# Mutating a nanobody against a Paenibacillus CBS domain protein

The surface this nanobody covers combines a proline-rich loop, the end of a helix, an acidic turn and a short stretch of strand. It belongs to a CBS domain-containing protein from Paenibacillus, and the sequence shown may be just one domain of it. All structures and binding effects described here come from prediction, with none measured in a laboratory.

Target sequence: MTTTAISTDLKLADLMRPAPIVYDHHTCRQALRLMFEHPESKCLVLCNPVDEPVGLLMSEMFFLKVSGRFGMDTFYKEPAMKLAHKAPLTVDITTAPHTVLAMAMDRHPMQQNDCIIVTDGGKLAGAVYVADLLALQ

Starting nanobody: DVQLQASGGGSVQAGGSLRLSCVASQNISRFWYLGWYRQVPGSQRERVALIQGGTPDYAGSVEGRFTISRDNAKNSIYLQMNNLKPEDSAVYYCRALLKKQYWGQGTQVTVSS

This is the structural model for those sequences.
Amino acid sequence: MTTTAISTDLKLADLMRPAPIVYDHHTCRQALRLMFEHPESKCLVLCNPVDEPVGLLMSEMFFLKVSGRFGMDTFYKEPAMKLAHKAPLTVDITTAPHTVLAMAMDRHPMQQNDCIIVTDGGKLAGAVYVADLLALQ
Amino acid sequence: DVQLQASGGGSVQAGGSLRLSCVASQNISRFWYLGWYRQVPGSQRERVALIQGGTPDYAGSVEGRFTISRDNAKNSIYLQMNNLKPEDSAVYYCRALLKKQYWGQGTQVTVSS
Repeated sequence: MTTTAISTDLKLADLMRPAPIVYDHHTCRQALRLMFEHPESKCLVLCNPVDEPVGLLMSEMFFLKVSGRFGMDTFYKEPAMKLAHKAPLTVDITTAPHTVLAMAMDRHPMQQNDCIIVTDGGKLAGAVYVADLLALQ
Repeated sequence: DVQLQASGGGSVQAGGSLRLSCVASQNISRFWYLGWYRQVPGSQRERVALIQGGTPDYAGSVEGRFTISRDNAKNSIYLQMNNLKPEDSAVYYCRALLKKQYWGQGTQVTVSS
């Protein structure tokens, strides 16, 4: 299939999607509820009180851990941050999409498809999906 | 391109109430997040209340005392603040996020003991 490549004029703001925000007081039960209120989102982003990202939950894996056998008894009332990836790829909103894709593909194979957190002035702005970055090629 | 105009601040005795308003220049139903933040000198703006879908989320220090609400018809977000305490004194900013962050200009709340 021959596809005209979209130019490097696209910005992260054009690719960015909303991601629900989880705070340190949220339990896994509360994070699950938030996840179900936002079925279009592949992830939840953990933030501190000043909305700086501090972790990532990939929705599908988070659901499987909490809803699996014994997961409800183990995690339901526990802080959602207990299950979060604490060092997710985080980029400033001005970063070029091709640079973000290169950084994303340089991650550990088990994390290569994890959402990328986008910040504006260090504060959460949204998330970008690897599949959307790959579609630009 | 989106302007937010905050109002409703003022001085009040501890235990009193205030209602903050924030009017947007565009339809607020479009925004991913709508919230109120506050800032004291020397600190960063901290979340007070956030709407991102269903149940609003509150900072622990204000839960049960403050209520965020929205009126899509008036393009407005509100913060009802009850049982105010001196530590609630700050500049309060409304925030809307749709791809970019948009902030109101701030409204001062001063609570005296």

Residues are numbered sequentially along each chain, without an antibody numbering scheme. Each trial makes a mutation in the baseline, the best design so far.

## Trial 1: G54→L

The binder's G54, in CDR2, hydrogen-bonds through its backbone to target E37. With leucine here, predicted binding is essentially unchanged, and the baseline stays. The bond survives, as a backbone interaction can, while the added side chain finds no partner.

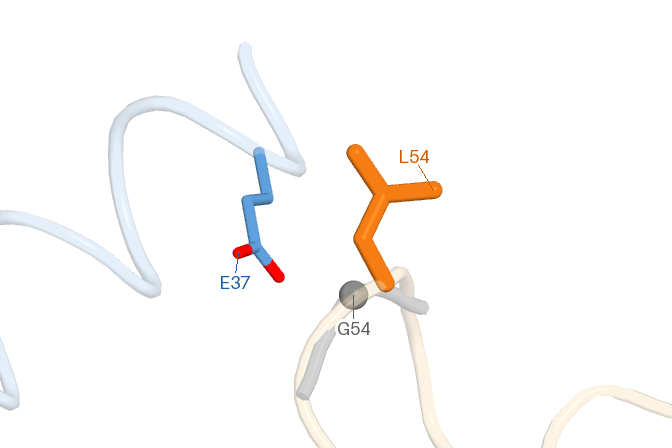
G54→L beside target E37, with the old side chain in gray, the new one in orange and target residues in blue. Here and below, any dashes link polar atoms that lie close in one sampled model; the description keeps to bonds found in a majority of the models.

## Trial 2: K100→R

K100 in the binder's CDR3 has no steady contact with the target. The arginine variant is predicted to bind better and becomes the baseline. R100 keeps the positive charge and also lacks a steady partner, so the contacts do not explain the gain.

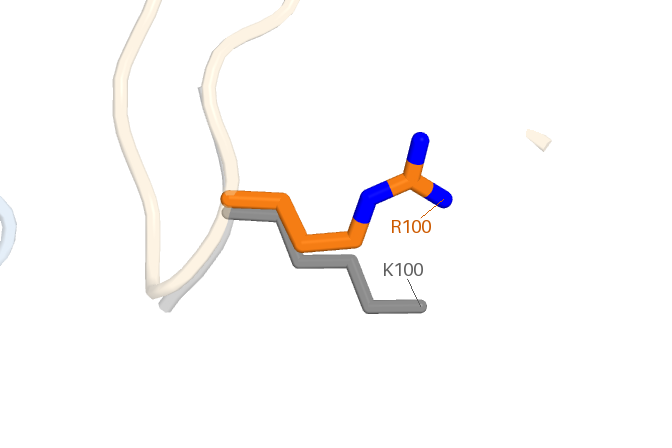
K100→R, with no target residue near enough to draw.

## Trial 3: Y33→G

The binder's Y33, in CDR1, rests against target I21 and hydrogen-bonds to the backbone of A19. Glycine makes a poorer predicted binder and is dropped. Both interactions vanish, and binder Q52 and L97 lose their packing against target L34 and A125, respectively. The tyrosine may help seat the neighboring loops.

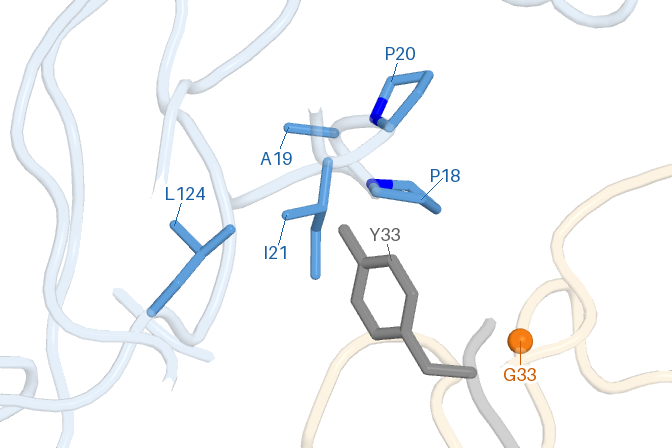
Y33→G near target P18, A19, P20, I21 and L124.

## Trial 4: T55→S

In the baseline, CDR2 residue T55 hydrogen-bonds to target R33. Serine is predicted to be tolerated, without displacing the baseline. S55 only grazes target E37, which suggests that the bond to R33 contributes little.

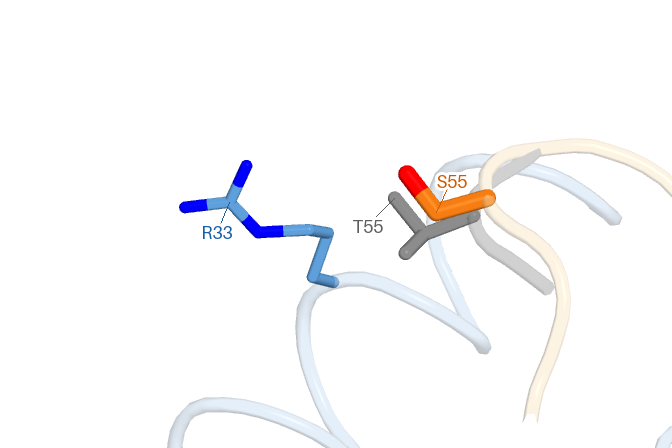
T55→S beside target R33.

## Trial 5: W32→K

W32 in CDR1 lies against target M16, R17 and P18. The lysine variant is about level by the score and is not kept.

Its interface is nevertheless different. K32 reaches target H38 and forms a salt bridge with E40. Binder Y33 trades target A19 and I21 for P18, P20 and H38, while binder R95 loses its salt bridge to target D51. The gains and losses may roughly cancel.

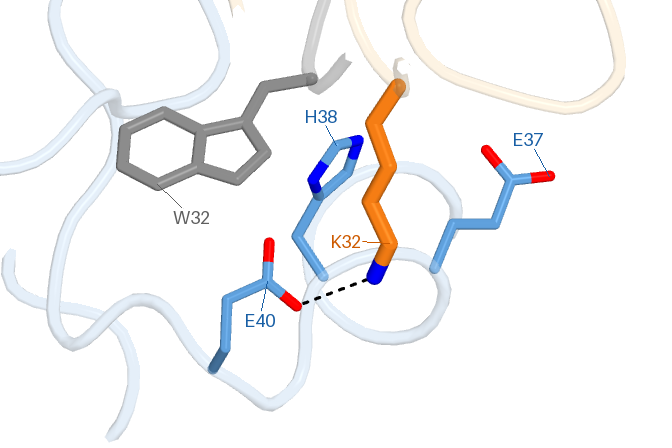
W32→K near target E37, H38 and E40, with the old binder laid onto the new pose.

## Trial 6: G54→S

Binder G54 only brushes target E37 in the present baseline. The serine variant is predicted to bind worse and is set aside. S54 hydrogen-bonds to E37, but binder L97 comes away from target A125. Since the larger leucine was tolerated earlier, simple crowding is an unlikely cause. An added hydrogen bond need not improve the interface as a whole.

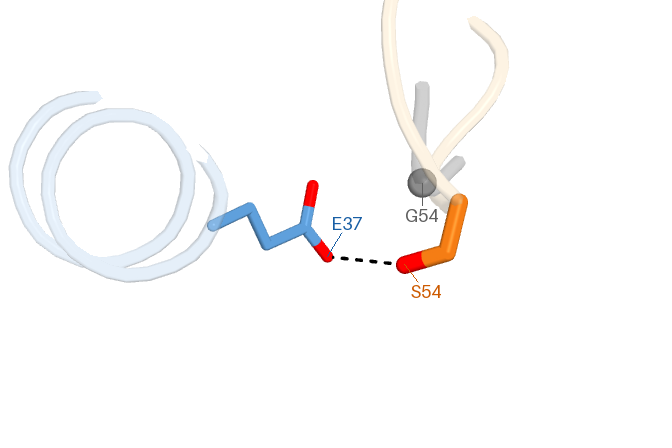
G54→S beside target E37.

## Trial 7: G53→D

The adjacent CDR2 glycine, G53, makes glancing contact with target E37 and H38. Aspartate is predicted to be severely damaging, so glycine stays. D53 presses against H38, and binder Q44 loses its hydrogen bond to target K123. A negative charge near E37 may be unfavorable, or the loop may need glycine's flexibility.

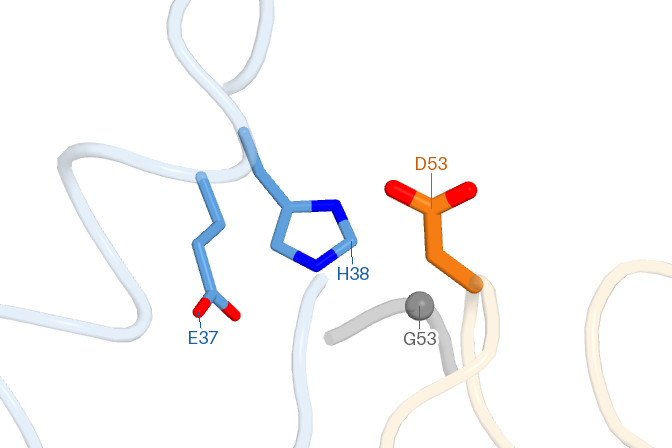
G53→D near target E37 and H38.

## Trial 8: W32→L

Leucine now replaces the binder tryptophan that covers target M16, R17 and P18. The variant is far inferior by the score and is discarded. L32 touches P18 and H38 but leaves M16 and R17, and binder L97 loses target A125. Leucine plausibly offers neither tryptophan's broad face nor lysine's compensating salt bridge.

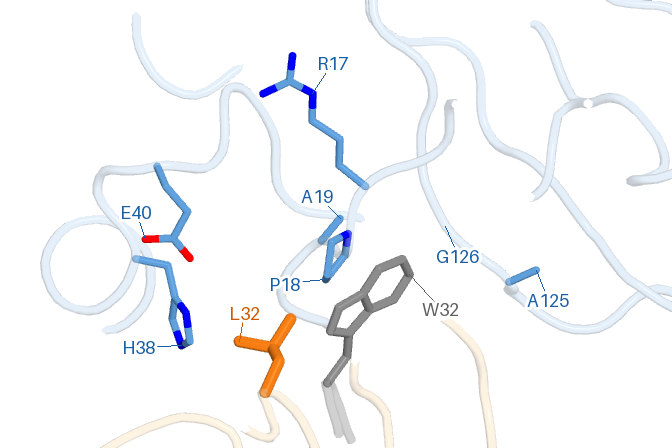
W32→L among target R17, P18, A19, H38, E40, A125 and G126.

## Trial 9: Y33→F

This mutation removes only the hydroxyl from binder Y33, which bonds to the target's A19 backbone and packs against I21. Predicted binding is much worse, and the baseline holds. F33 still meets I21, but the hydrogen bond is gone, as is the contact between binder L97 and target A125. The hydroxyl appears important, although the contacts leave unclear why phenylalanine costs more than glycine.

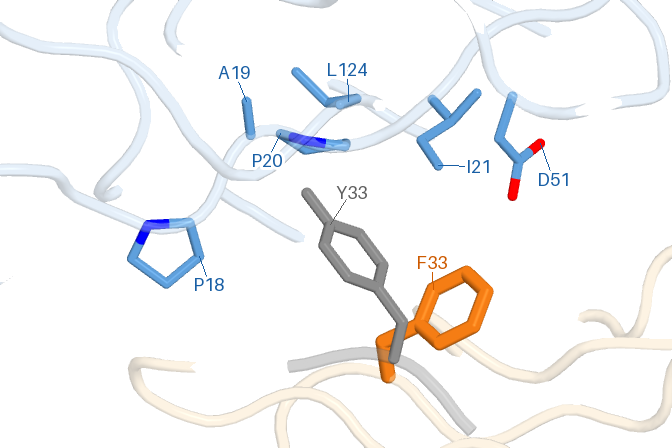
Y33→F among target P18, A19, P20, I21, D51 and L124.

## Trial 10: L50→S

At the start of CDR2, binder L50 leans on target Y23. Serine yields a better predicted binder, which becomes the baseline.

S50 itself hardly reaches Y23. Binder Y33, however, exchanges its bond to target A19 for hydrogen bonds to Y23 and D51, and the backbone of binder R45 bonds to target K123. Binder Q44 and Q52 give up their bonds to target K123 and H38, respectively. The smaller side chain probably makes room for a more favorable polar network.

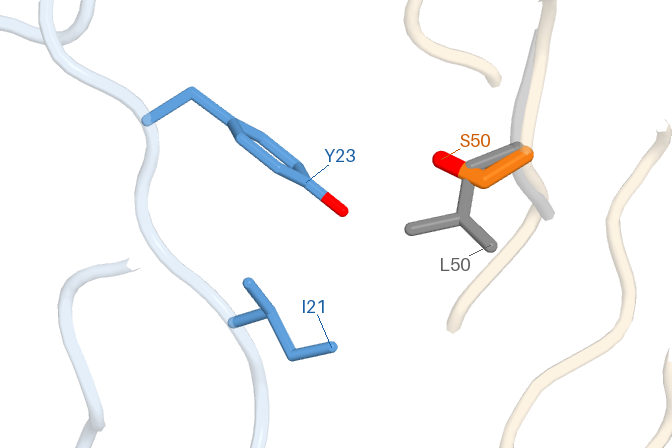
L50→S near target I21 and Y23.

## Trial 11: K99→D

K99 in CDR3 skims target A13, D14, M16 and I93. Reversing its charge is predicted to be advantageous, and the mutation is carried forward. D99 settles against A13, while binder Q101 gains a hydrogen bond from its backbone to target D120. With no new salt bridge, the benefit may come from a shorter side chain letting CDR3 sit more snugly.

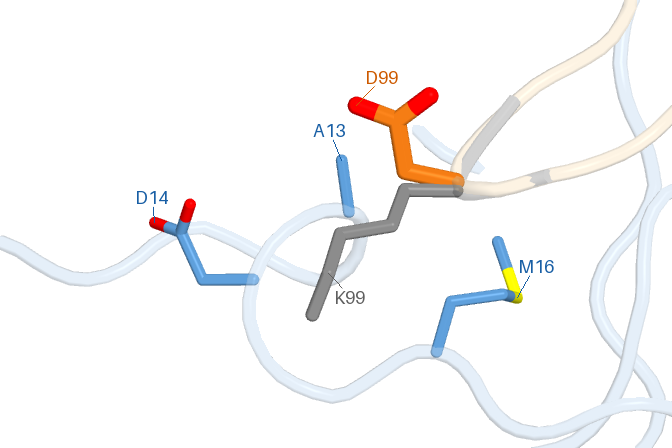
K99→D near target A13, D14 and M16.

## Trial 12: Y33→E

Binder Y33 now packs against target I21 and hydrogen-bonds to Y23 and D51. The glutamate variant is predicted to bind far worse and is not adopted. It has no reliably modelled position on the target. Glutamate removes the ring and would put a negative charge near D51, either of which could disrupt the site.

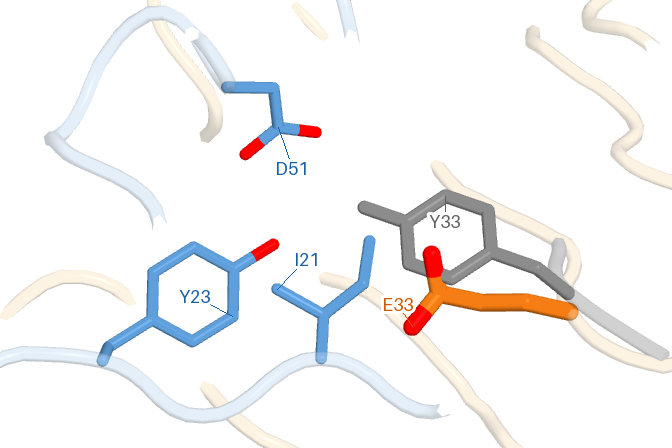
Y33→E near target I21, Y23 and D51, with the variant laid onto the earlier design's pose.

## Trial 13: R95→P

R95 in CDR3 forms a salt bridge with target D51, lies along K123 and hydrogen-bonds to the L124 backbone. Proline gives a much poorer predicted binder, so arginine remains. The variant cannot be placed on the target with confidence. Proline lacks arginine's charge and reach and may also distort the base of CDR3; this trial cannot separate those effects.

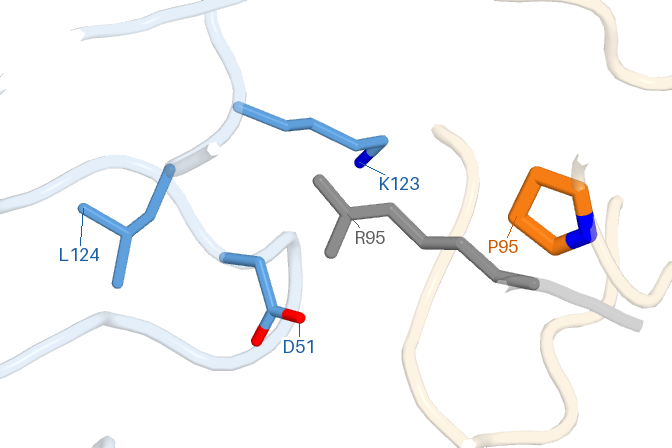
R95→P near target D51, K123 and L124, with the variant laid onto the earlier design's pose.

## Trial 14: Y58→H

The binder's Y58, in CDR2, has only marginal contact with target H25. Histidine leaves predicted binding about the same, and the baseline is retained. H58 is just as loosely associated with H25, consistent with a peripheral position.

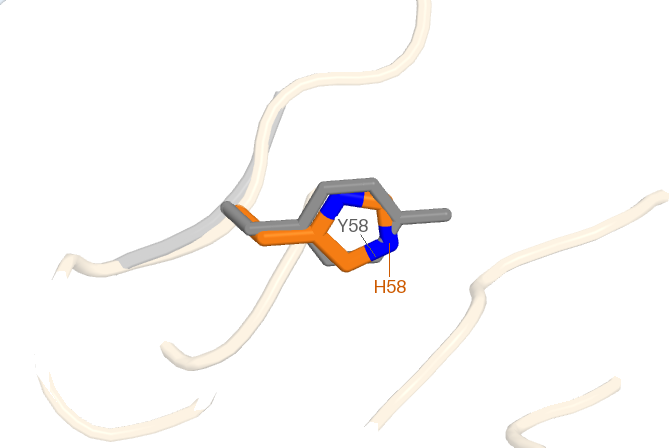
Y58→H, with no target residue close enough to show.

## Trial 15: L97→P

L97 in CDR3 sits against target A125. By the score, the proline variant is greatly inferior, and it is dropped.

P97 has no lasting target contact. Binder L98 moves onto target I21 and L124, and binder Q44 regains target K123. Meanwhile, binder Y33, R45 and R47 lose hydrogen bonds to target D51, K123 and Y23, respectively. Proline probably reshapes CDR3 enough to disturb the wider interface.

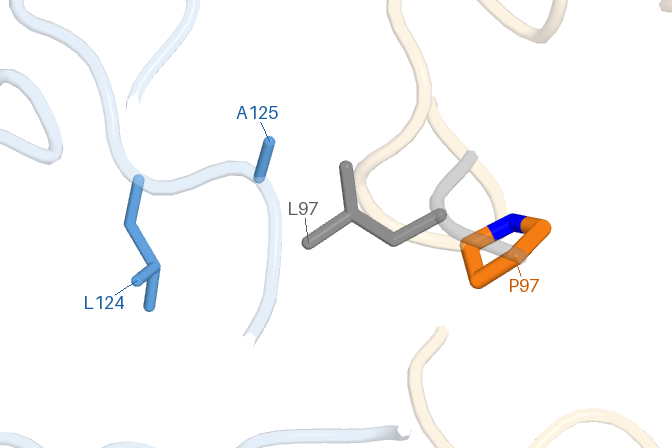
L97→P near target L124 and A125.

## The resulting design

The best design carries L50→S/K99→D/K100→R. It is predicted to bind far better than the starting nanobody, with a confidently modelled interface.

Final nanobody: DVQLQASGGGSVQAGGSLRLSCVASQNISRFWYLGWYRQVPGSQRERVASIQGGTPDYAGSVEGRFTISRDNAKNSIYLQMNNLKPEDSAVYYCRALLDRQYWGQGTQVTVSS

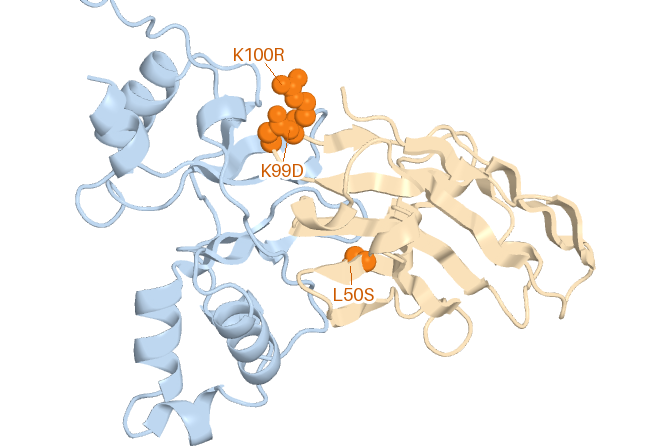
The final complex, with the target in pale blue, the binder in pale orange and the mutated side chains as orange spheres.

## What this target wants from a binder

The predictions favor a polar network around target Y23 and D51, flanked by nonpolar packing. Binder position 33 suits tyrosine, whose ring meets target I21 while its hydroxyl bonds to Y23 and D51. Position 95 suits arginine, which pairs with D51 and reaches the target strand, and leucine at 97 covers target A125. Position 32 accepts tryptophan against the proline-rich loop or, in a rearranged interface, lysine.

Binder Y37, R47, Q52 and D57 also engage the target, at D51, Y23, I21 and H25/H26 respectively, though none is tested by mutation. The models prefer a small serine at binder position 50, a short aspartate at 99 and, for unclear reasons, arginine at 100. Positions 55 and 58 tolerate conservative changes.

In the binder, the predictions argue against replacing Y33, placing proline at 95 or 97, and introducing leucine at 32, aspartate at 53 or serine at 54.